# Mutational analysis of a minibinder against a Porphyromonas protein

The target is the type I restriction enzyme R protein N-terminal domain-containing protein from Porphyromonas.

Target sequence: MTESRASERPMVYDPLRRKEVALTPEEGVRQGIVRHLIDKLGYPPELMGNEVALRVGKLSRRCDTLVIAPDRSPLMIIEYKAPSIRLSDAVLEQIYRYNSVLRVPVLVITNGREIYAYLVGYDGEETRLLSRLPSYPELLTLTRRDCP

Starting minibinder sequence: GFSDEQLREFLRRIPHDLLLEYESEEEFEENFEDFKAMVRSGSLDAARKLMLENFGEPGVEEFDAWLRRQ

Structure prediction before any mutation:
């Protein structure tokens, strides 16, 4: 049986960052969701990024996963938690609160066991909780990106 | 009114509390000068709009709470 000294801590390949990263519980959730998005929900990998910065005016936020439209406008942010962290109303409100400034149309919060997908309302519009994580074509329709 | 130090302290704290980063010190200083001019001239609606543009609704809430504490 062969053991690698470089892999004494668990690692996983991240196809979006194109490198090996430490396999923490939260990273496991990210990689599972990203694989599901690509393999089952039709998300193009070239329109996704992990740990990317999104600039808003004079400030920026690093996003856990960012999904963009073909015109490169931001469509969806995904925030991850380890499976052991329950997504209480307080936790969801906190994550929602600090992502609202980015004005991205869809916010997903997940610990791998629970998934909350919001079509976020801005400027007095009501936020909707979606019944499921959308496919990429559904995401384009929800955000009105399927009309040229 | 508000001292430069009070205004700077607020503007440095609120992005930290919202997990945001200024892209540079130059951008911070530009934001500070705009904010200072609005607050000192009594243009609080303009200051609120600046908070909304930079920090979203949480930024406006923090600004209003900060005003109440002063």
């Amino acid at each position: 049986m062969t053991e690698s000294r470089a892999s004494e801590r668990p690692m996983v390949y991240d196809p979006l960052r194109r490198k090996e990263v430490a396999l923490t519980p939260e990273e496991g959730v990210r990689q599972g969701i990203v694989r599901h998005l690509i393999d089952k929900l039709g998300y193009p990998p070239e329109l996704m990024g992990n740990e990317v910065a999104l600039r808003v005016g004079k400030l920026s936020r690093r996003c856990d996963t960012l999904v963009i439209a073909p015109d490169r406008s931001p469509l969806m942010i995904i925030e991850y938690k380890a499976p052991s962290i329950r997504l209480s109303d307080a936790v969801l409100e906190q994550i929602y609160r600090y992502n609202s400034v980015l004005r991205v149309p869809v916010l997903v919060i997940t610990n791998g066991r629970e998934i909350y997908a919001y079509l976020v309302g801005y400027d007095g519009e009501e936020t909707r909780l979606l019944s499921r994580l959308p496919s990429y074509p559904e995401l384009l329709t929800l955000t009105r990106r399927d009309c040229p | 009114g508000f001292s430069d130090e009070q205004l700077r302290e607020f503007l440095r704290r609120i992005p930290h509390d919202l997990l945001l980063e200024y892209e540079s010190e130059e951008e911070f200083e530009e934001n500070f000068e705009d904010f200072k001019a609005m607050v000192r001239s009594g243009s609080l609606d303009a200051a609120r709009k600046l908070m909304l543009e930079n920090f979203g609704e949480p930024g406006v809430e923090e600004f209003d709470a900060w005003l109440r504490r002063q």

All structures and binding effects described here are computational predictions, and none was measured experimentally.

## 1. E21->A + E27->K + N31->Y

The predicted verdict on E21->A + E27->K + N31->Y is reduced binding relative to the starting design. The mutations remove acidic side chains from a binder loop and helix 2, and add a lysine and an aromatic ring to that helix. Neither design docks convincingly, so contacts cannot explain the decline. The starting design is kept.

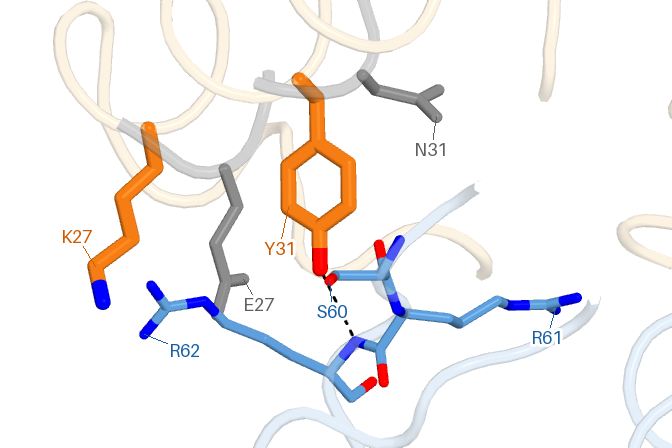
E27->K and N31->Y near target S60, R61 and R62, with the old binder laid onto the new pose, old side chains in gray, new ones in orange and target residues in blue. Throughout, dashed lines are the polar contacts of just the one model drawn; the text follows the consensus of the predictions, so the two can differ.

## 2. G56->F

With G56->F, the binder is likely looser than the starting design. A bulky ring replaces a binder loop glycine, and the placement on the target remains uncertain. Glycine permits backbone angles that other residues disfavor, which could matter in this loop. The mutation is dropped.

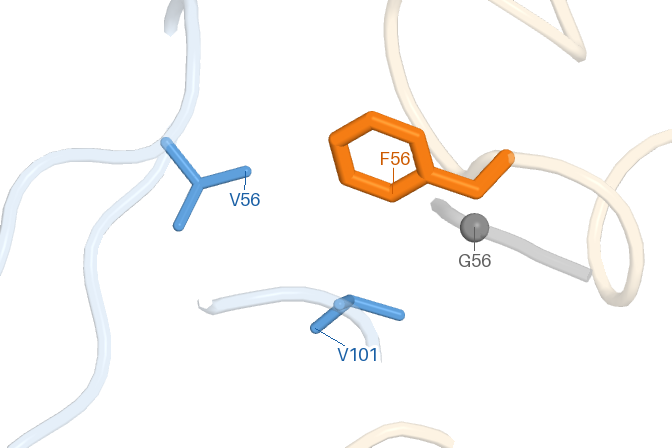
G56->F with target V56 and V101.

## 3. G56->S

Against the starting design, G56->S likely loses on binding, again without a reliable docked position. Since a small polar residue and a large aromatic one both fare worse, the binder loop may depend on glycine's flexibility. G56 stays.

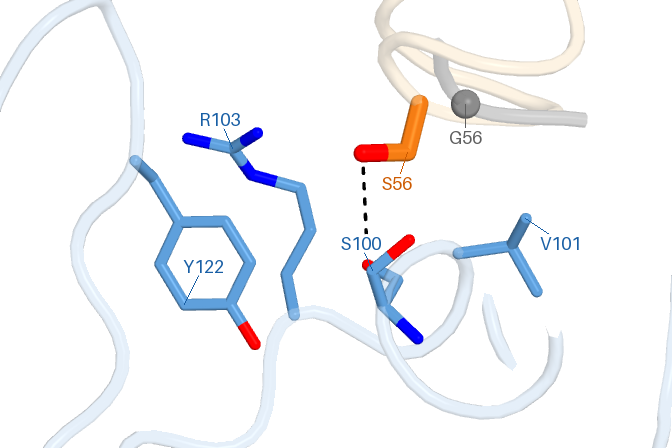
G56->S with target S100, V101, R103 and Y122.

## 4. L20->Q

L20->Q, compared with the starting design, is predicted to reduce affinity for the target. It turns a hydrophobic binder loop residue into a polar one. The complex is too uncertain on either side of the change to identify a lost contact, and L20 is retained.

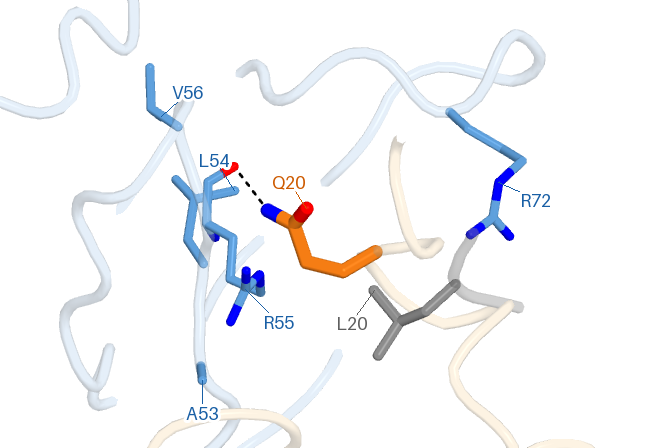
L20->Q near target L54, R55 and V56, with the old binder laid onto the new pose.

## 5. L19->E + E27->A + E33->R

L19->E + E27->A + E33->R is predicted to strengthen binding, and the binder now takes up a defined position. In the binder loop, E19 forms a salt bridge and a backbone hydrogen bond with target R61, and it also packs against and hydrogen bonds to target Q94. In helix 2, A27 rests against target K58, while R33 makes no consistent contact.

An acidic side chain is a natural partner for target R61, but the three mutations arrive together and none can take the credit alone. All are carried forward in the best design so far.

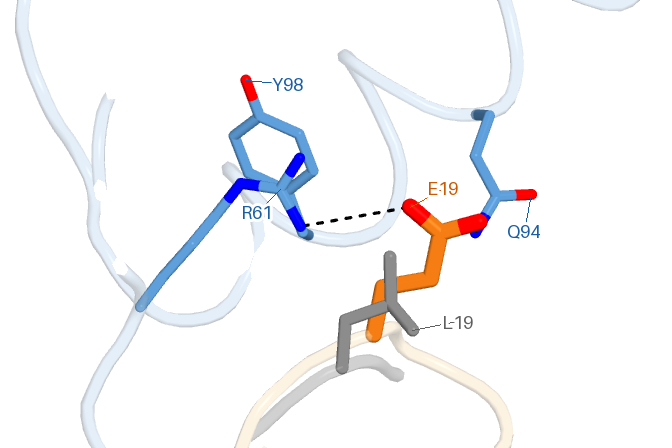
L19->E with target R61, Q94 and Y98.

## 6. A27->T

The computed verdict on A27->T is reduced binding. Binder A27 packs against target K58, whereas with threonine the complex can no longer be placed with confidence. The branched side chain may crowd the lysine, and threonine is also less favorable than alanine in a helix. A27 stays.

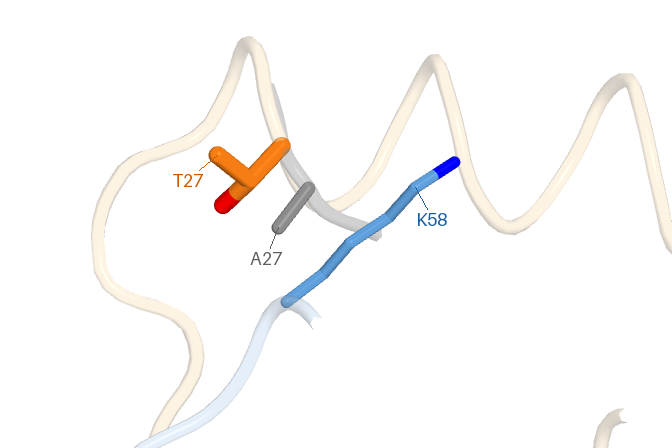
A27->T with target K58.

## 7. L20->V + E21->R + E30->D

With L20->V + E21->R + E30->D, the binder is likely far looser than the best design so far, and its docking becomes unreliable. Before the change, binder L20 nestles among target L59, R61, Y98, V101 and L102. Binder E21 pairs backbone to backbone with target S60, and binder E30 lies against target K58.

Valine and aspartate are shorter than the residues they replace and may fail to reach these partners, although the individual effects cannot be separated. None of the mutations is kept.

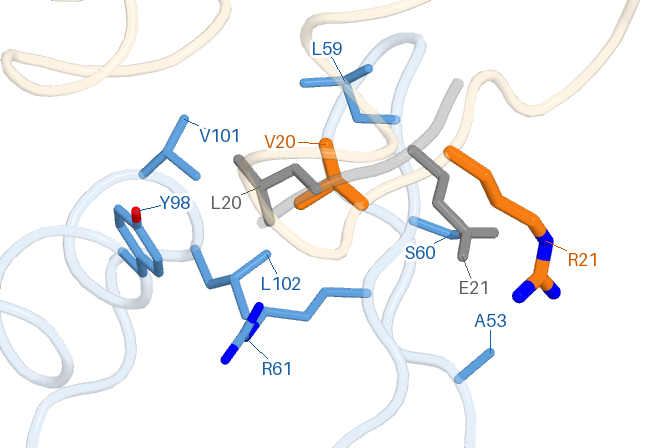
L20->V and E21->R with target L59, S60, R61, Y98, V101 and L102.

## 8. E23->R

Against the best design so far, E23->R likely wins on binding. In the binder loop, E23 forms a salt bridge with target R55, packs on target R55 and K58, and pairs with the K58 backbone. Arginine gives up the salt bridge and brings a like charge close to R55, but it keeps the other contacts and extends the packing to target L59.

Elsewhere, binder L18 gains a backbone hydrogen bond to target R61, and binder N54 hydrogen bonds to the target K58 backbone and packs on L59. Packing is lost between binder L18 and target R97, binder E19 and target Q94, and binder L20 and target Y98. A closer fit along target K58 to R61 appears to outweigh these losses and the charge repulsion. R23 is carried forward.

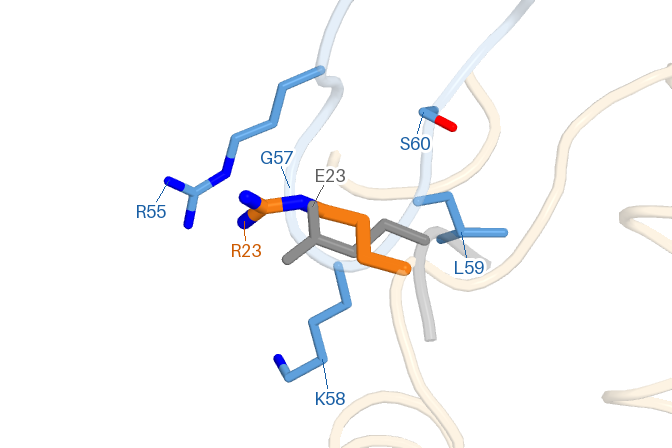
E23->R with target R55, G57, K58, L59 and S60.

## 9. L52->R

L52->R, compared with the best design so far, is predicted to roughly preserve affinity. This position in binder helix 3 only grazes target V101, whether it holds leucine or arginine, which probably explains why such a different side chain matters so little. L52 is retained.

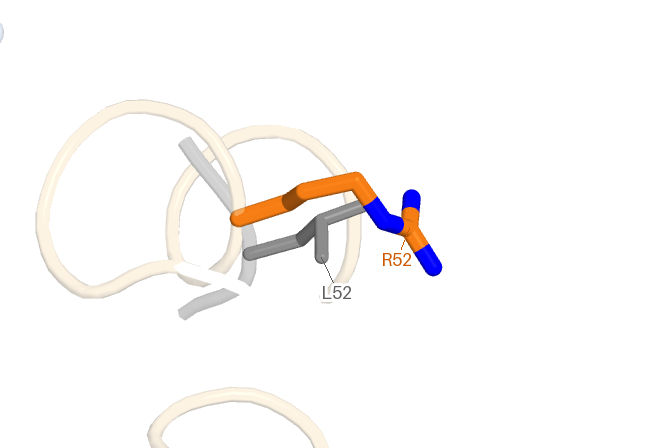
L52->R, with no target residue close enough to be drawn.

## 10. A37->R

A37->R leaves predicted binding essentially unchanged. Neither residue at this position in binder helix 2 makes lasting contact with the target, so the added charge has no evident partner. The mutation is not adopted.

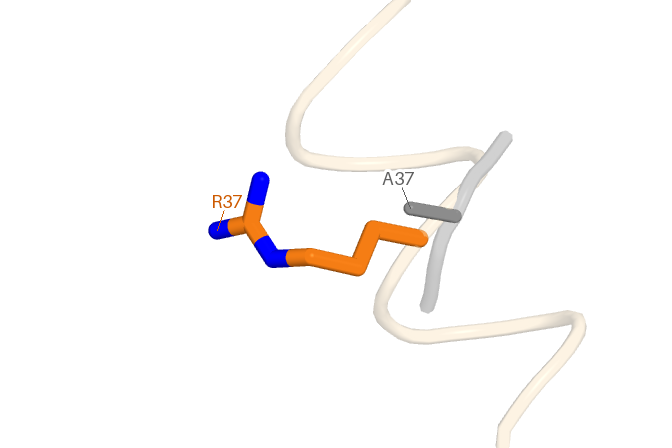
A37->R, with no target residue close enough to be drawn.

## 11. A27->L

The predicted verdict on A27->L is sharply reduced binding. Leucine still packs on target K58, and binder R23 gains contact with target S60, but binder P15 and N54 both lose their packing on target L59. The larger side chain may wedge the binder away from L59. Taken with the threonine result, this suggests that position 27 has little spare room, and A27 stays.

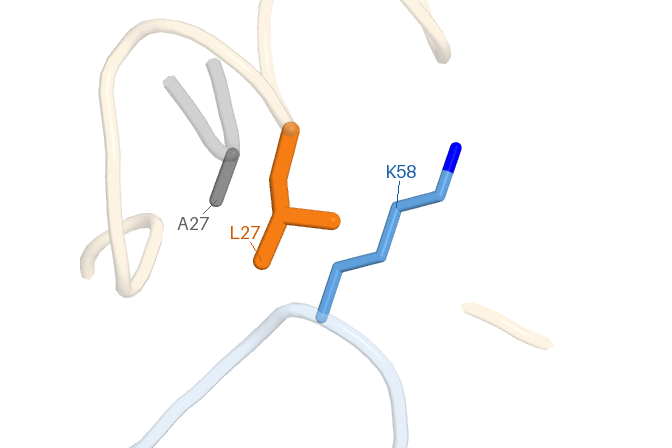
A27->L with target K58.

## 12. E21->W + A27->K

With E21->W + A27->K, the binder is likely much looser than the best design so far. No dependable docking remains to preserve the backbone pairing of binder E21 with target S60 or the packing of binder A27 on target K58. Lysine adds both bulk and a like charge beside K58, consistent with the earlier losses at position 27, but the tryptophan may also contribute. Both mutations are dropped.

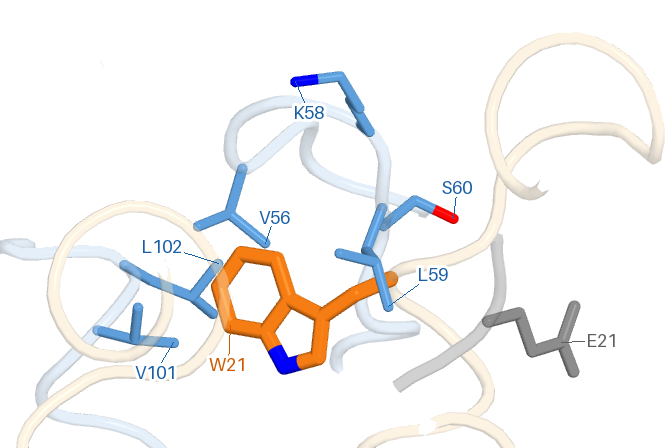
E21->W near target K58, L59, S60 and V101, with the variant laid onto the earlier design's pose.

## 13. E30->Q

Against the best design so far, E30->Q likely ties on binding. Glutamine packs on target K58 from binder helix 2 just as glutamate does. The two side chains have similar length, so reach may matter more than charge in this design. E30 is retained.

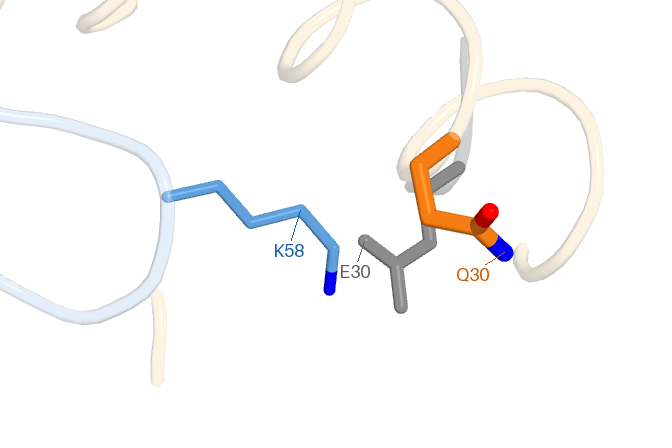
E30->Q with target K58.

## 14. R23->W

R23->W, compared with the best design so far, is predicted to reduce affinity greatly. Binder R23 lies along target R55, K58 and L59 and pairs with the K58 backbone. Tryptophan removes the like charge beside R55, yet the binder no longer settles into a clear position. Glutamate and arginine both support docking, so the site may need a flexible side chain and accommodate a rigid ring poorly. R23 stays.

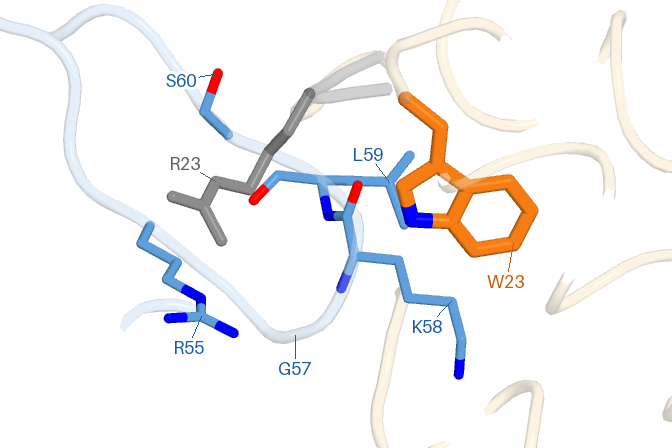
R23->W near target R55, K58, L59 and S60, with the variant laid onto the earlier design's pose.

## 15. E61->F

E61->F is expected to weaken binding. From binder helix 4, E61 forms a salt bridge with target R97, while phenylalanine finds no stable contact. Binder D17 gains a backbone hydrogen bond to target Y98 and binder E19 packs on the same tyrosine, but these gains apparently do not make up for the lost charge pair. E61 is kept.

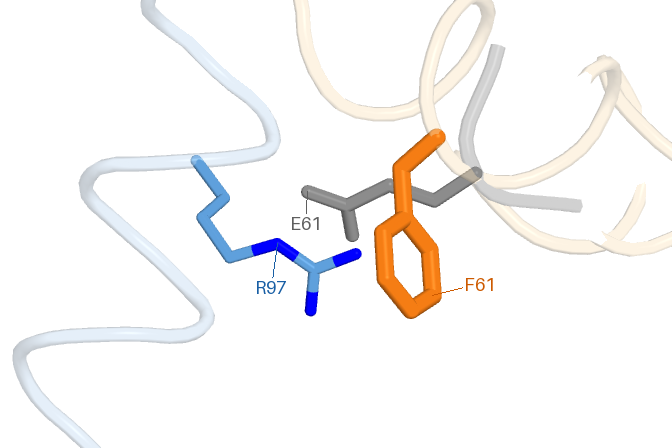
E61->F with target R97.

## 16. E9->A + P15->A

The computed verdict on E9->A + P15->A is improved binding. Both positions lie in binder helix 1. Position 9 has no persistent target contact before or after, and A15 only brushes target L59, on which proline packs.

The new contacts appear elsewhere: binder Y22 packs on target K58, and binder E30 forms a salt bridge with it. Alanine favors helices and may let the binder settle differently around K58, although neither mutation is tested alone. Both are carried forward.

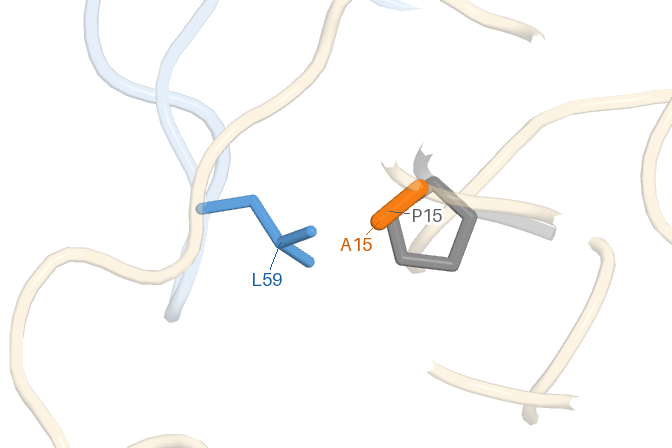
P15->A with target L59.

## 17. Y22->N

With Y22->N, the binder is likely looser than the best design so far. The ring of Y22, in the binder loop, packs on target K58 and L59, whereas asparagine makes only glancing contact with them. The smaller polar residue probably cannot cover the leucine and the hydrocarbon part of the lysine. Y22 stays.

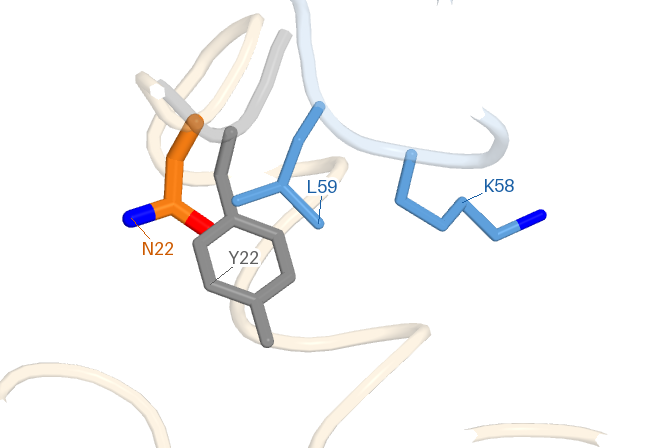
Y22->N with target K58 and L59.

## 18. E21->K

Against the best design so far, E21->K likely wins on binding. Binder position 21 keeps its backbone pairing with target S60, and no new contact appears, so the contacts do not explain the gain. The earlier arginine at this position came with other mutations and therefore does not show that positive charge is unfavorable here. K21 is carried forward.

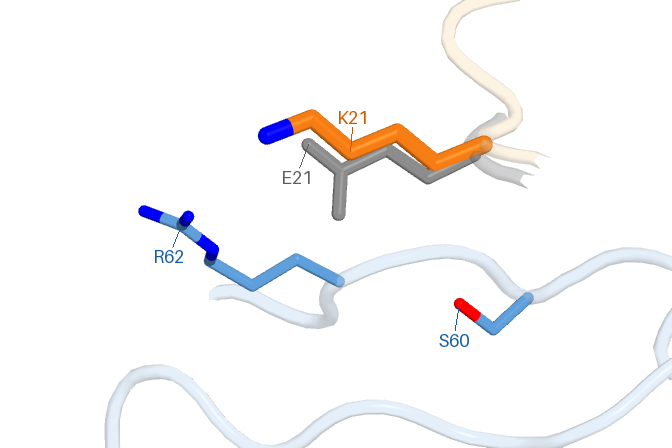
E21->K with target S60 and R62.

## 19. R40->A

R40->A, compared with the best design so far, is predicted to leave affinity about the same. Neither side chain at this position in binder helix 2 engages the target consistently, in line with the neutral result at nearby position 37. R40 is retained.

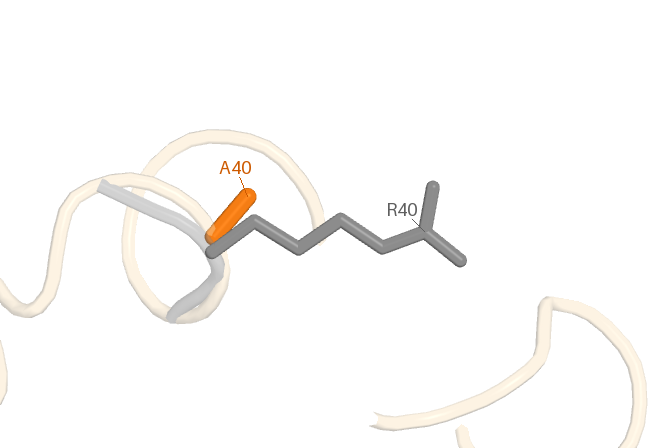
R40->A, with no target residue close enough to be drawn.

## Best design and target preferences

The best design overall is design 18, which carries E9->A + P15->A + L19->E + E21->K + E23->R + E27->A + E33->R. It is predicted to bind far better than the starting design, with a confidently modelled interface.

Final sequence: GFSDEQLRAFLRRIAHDLELKYRSEEAFEENFRDFKAMVRSGSLDAARKLMLENFGEPGVEEFDAWLRRQ

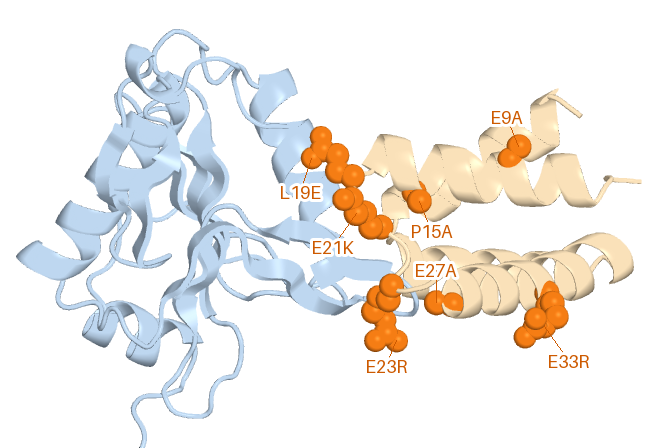
The whole final complex, with the target in pale blue, the binder in pale orange and side chains that differ from the start as orange spheres.

The predictions favor a binder loop that runs along target K58 to R61 and is held by backbone hydrogen bonds. Binder R23 pairs with target K58, binder K21 with target S60, and binder L18 and E19 with target R61. Around these bonds, the models favor nonpolar cover for target L59, supplied by binder L20, the Y22 ring, the R23 side chain, N54 and F55. Target K58 is enclosed by binder Y22, R23, A27, E30 and N31, with N54 bonding to its backbone. On the target's helical surface, binder D17 and L18 meet Y98, and binder P58 packs on R97.

Acidic side chains are favored at binder positions 19 and 61, opposite target R61 and R97. Binder E30 also forms a salt bridge with target K58, although glutamine does about as well before that bridge appears. Charge matching alone is an incomplete guide, since arginine is preferred to glutamate at binder position 23 despite nearby target R55, and lysine is preferred at position 21 without a visible side-chain partner.

The predictions argue against enlarging binder A27, placing tryptophan at position 23, shrinking Y22 to asparagine or trading E61 for an aromatic ring. They also favor keeping L20 and G56, although the evidence there comes from uncertain complexes or combined mutations. The changes tried at binder positions 37, 40 and 52, which make little or no target contact, offer no predicted benefit.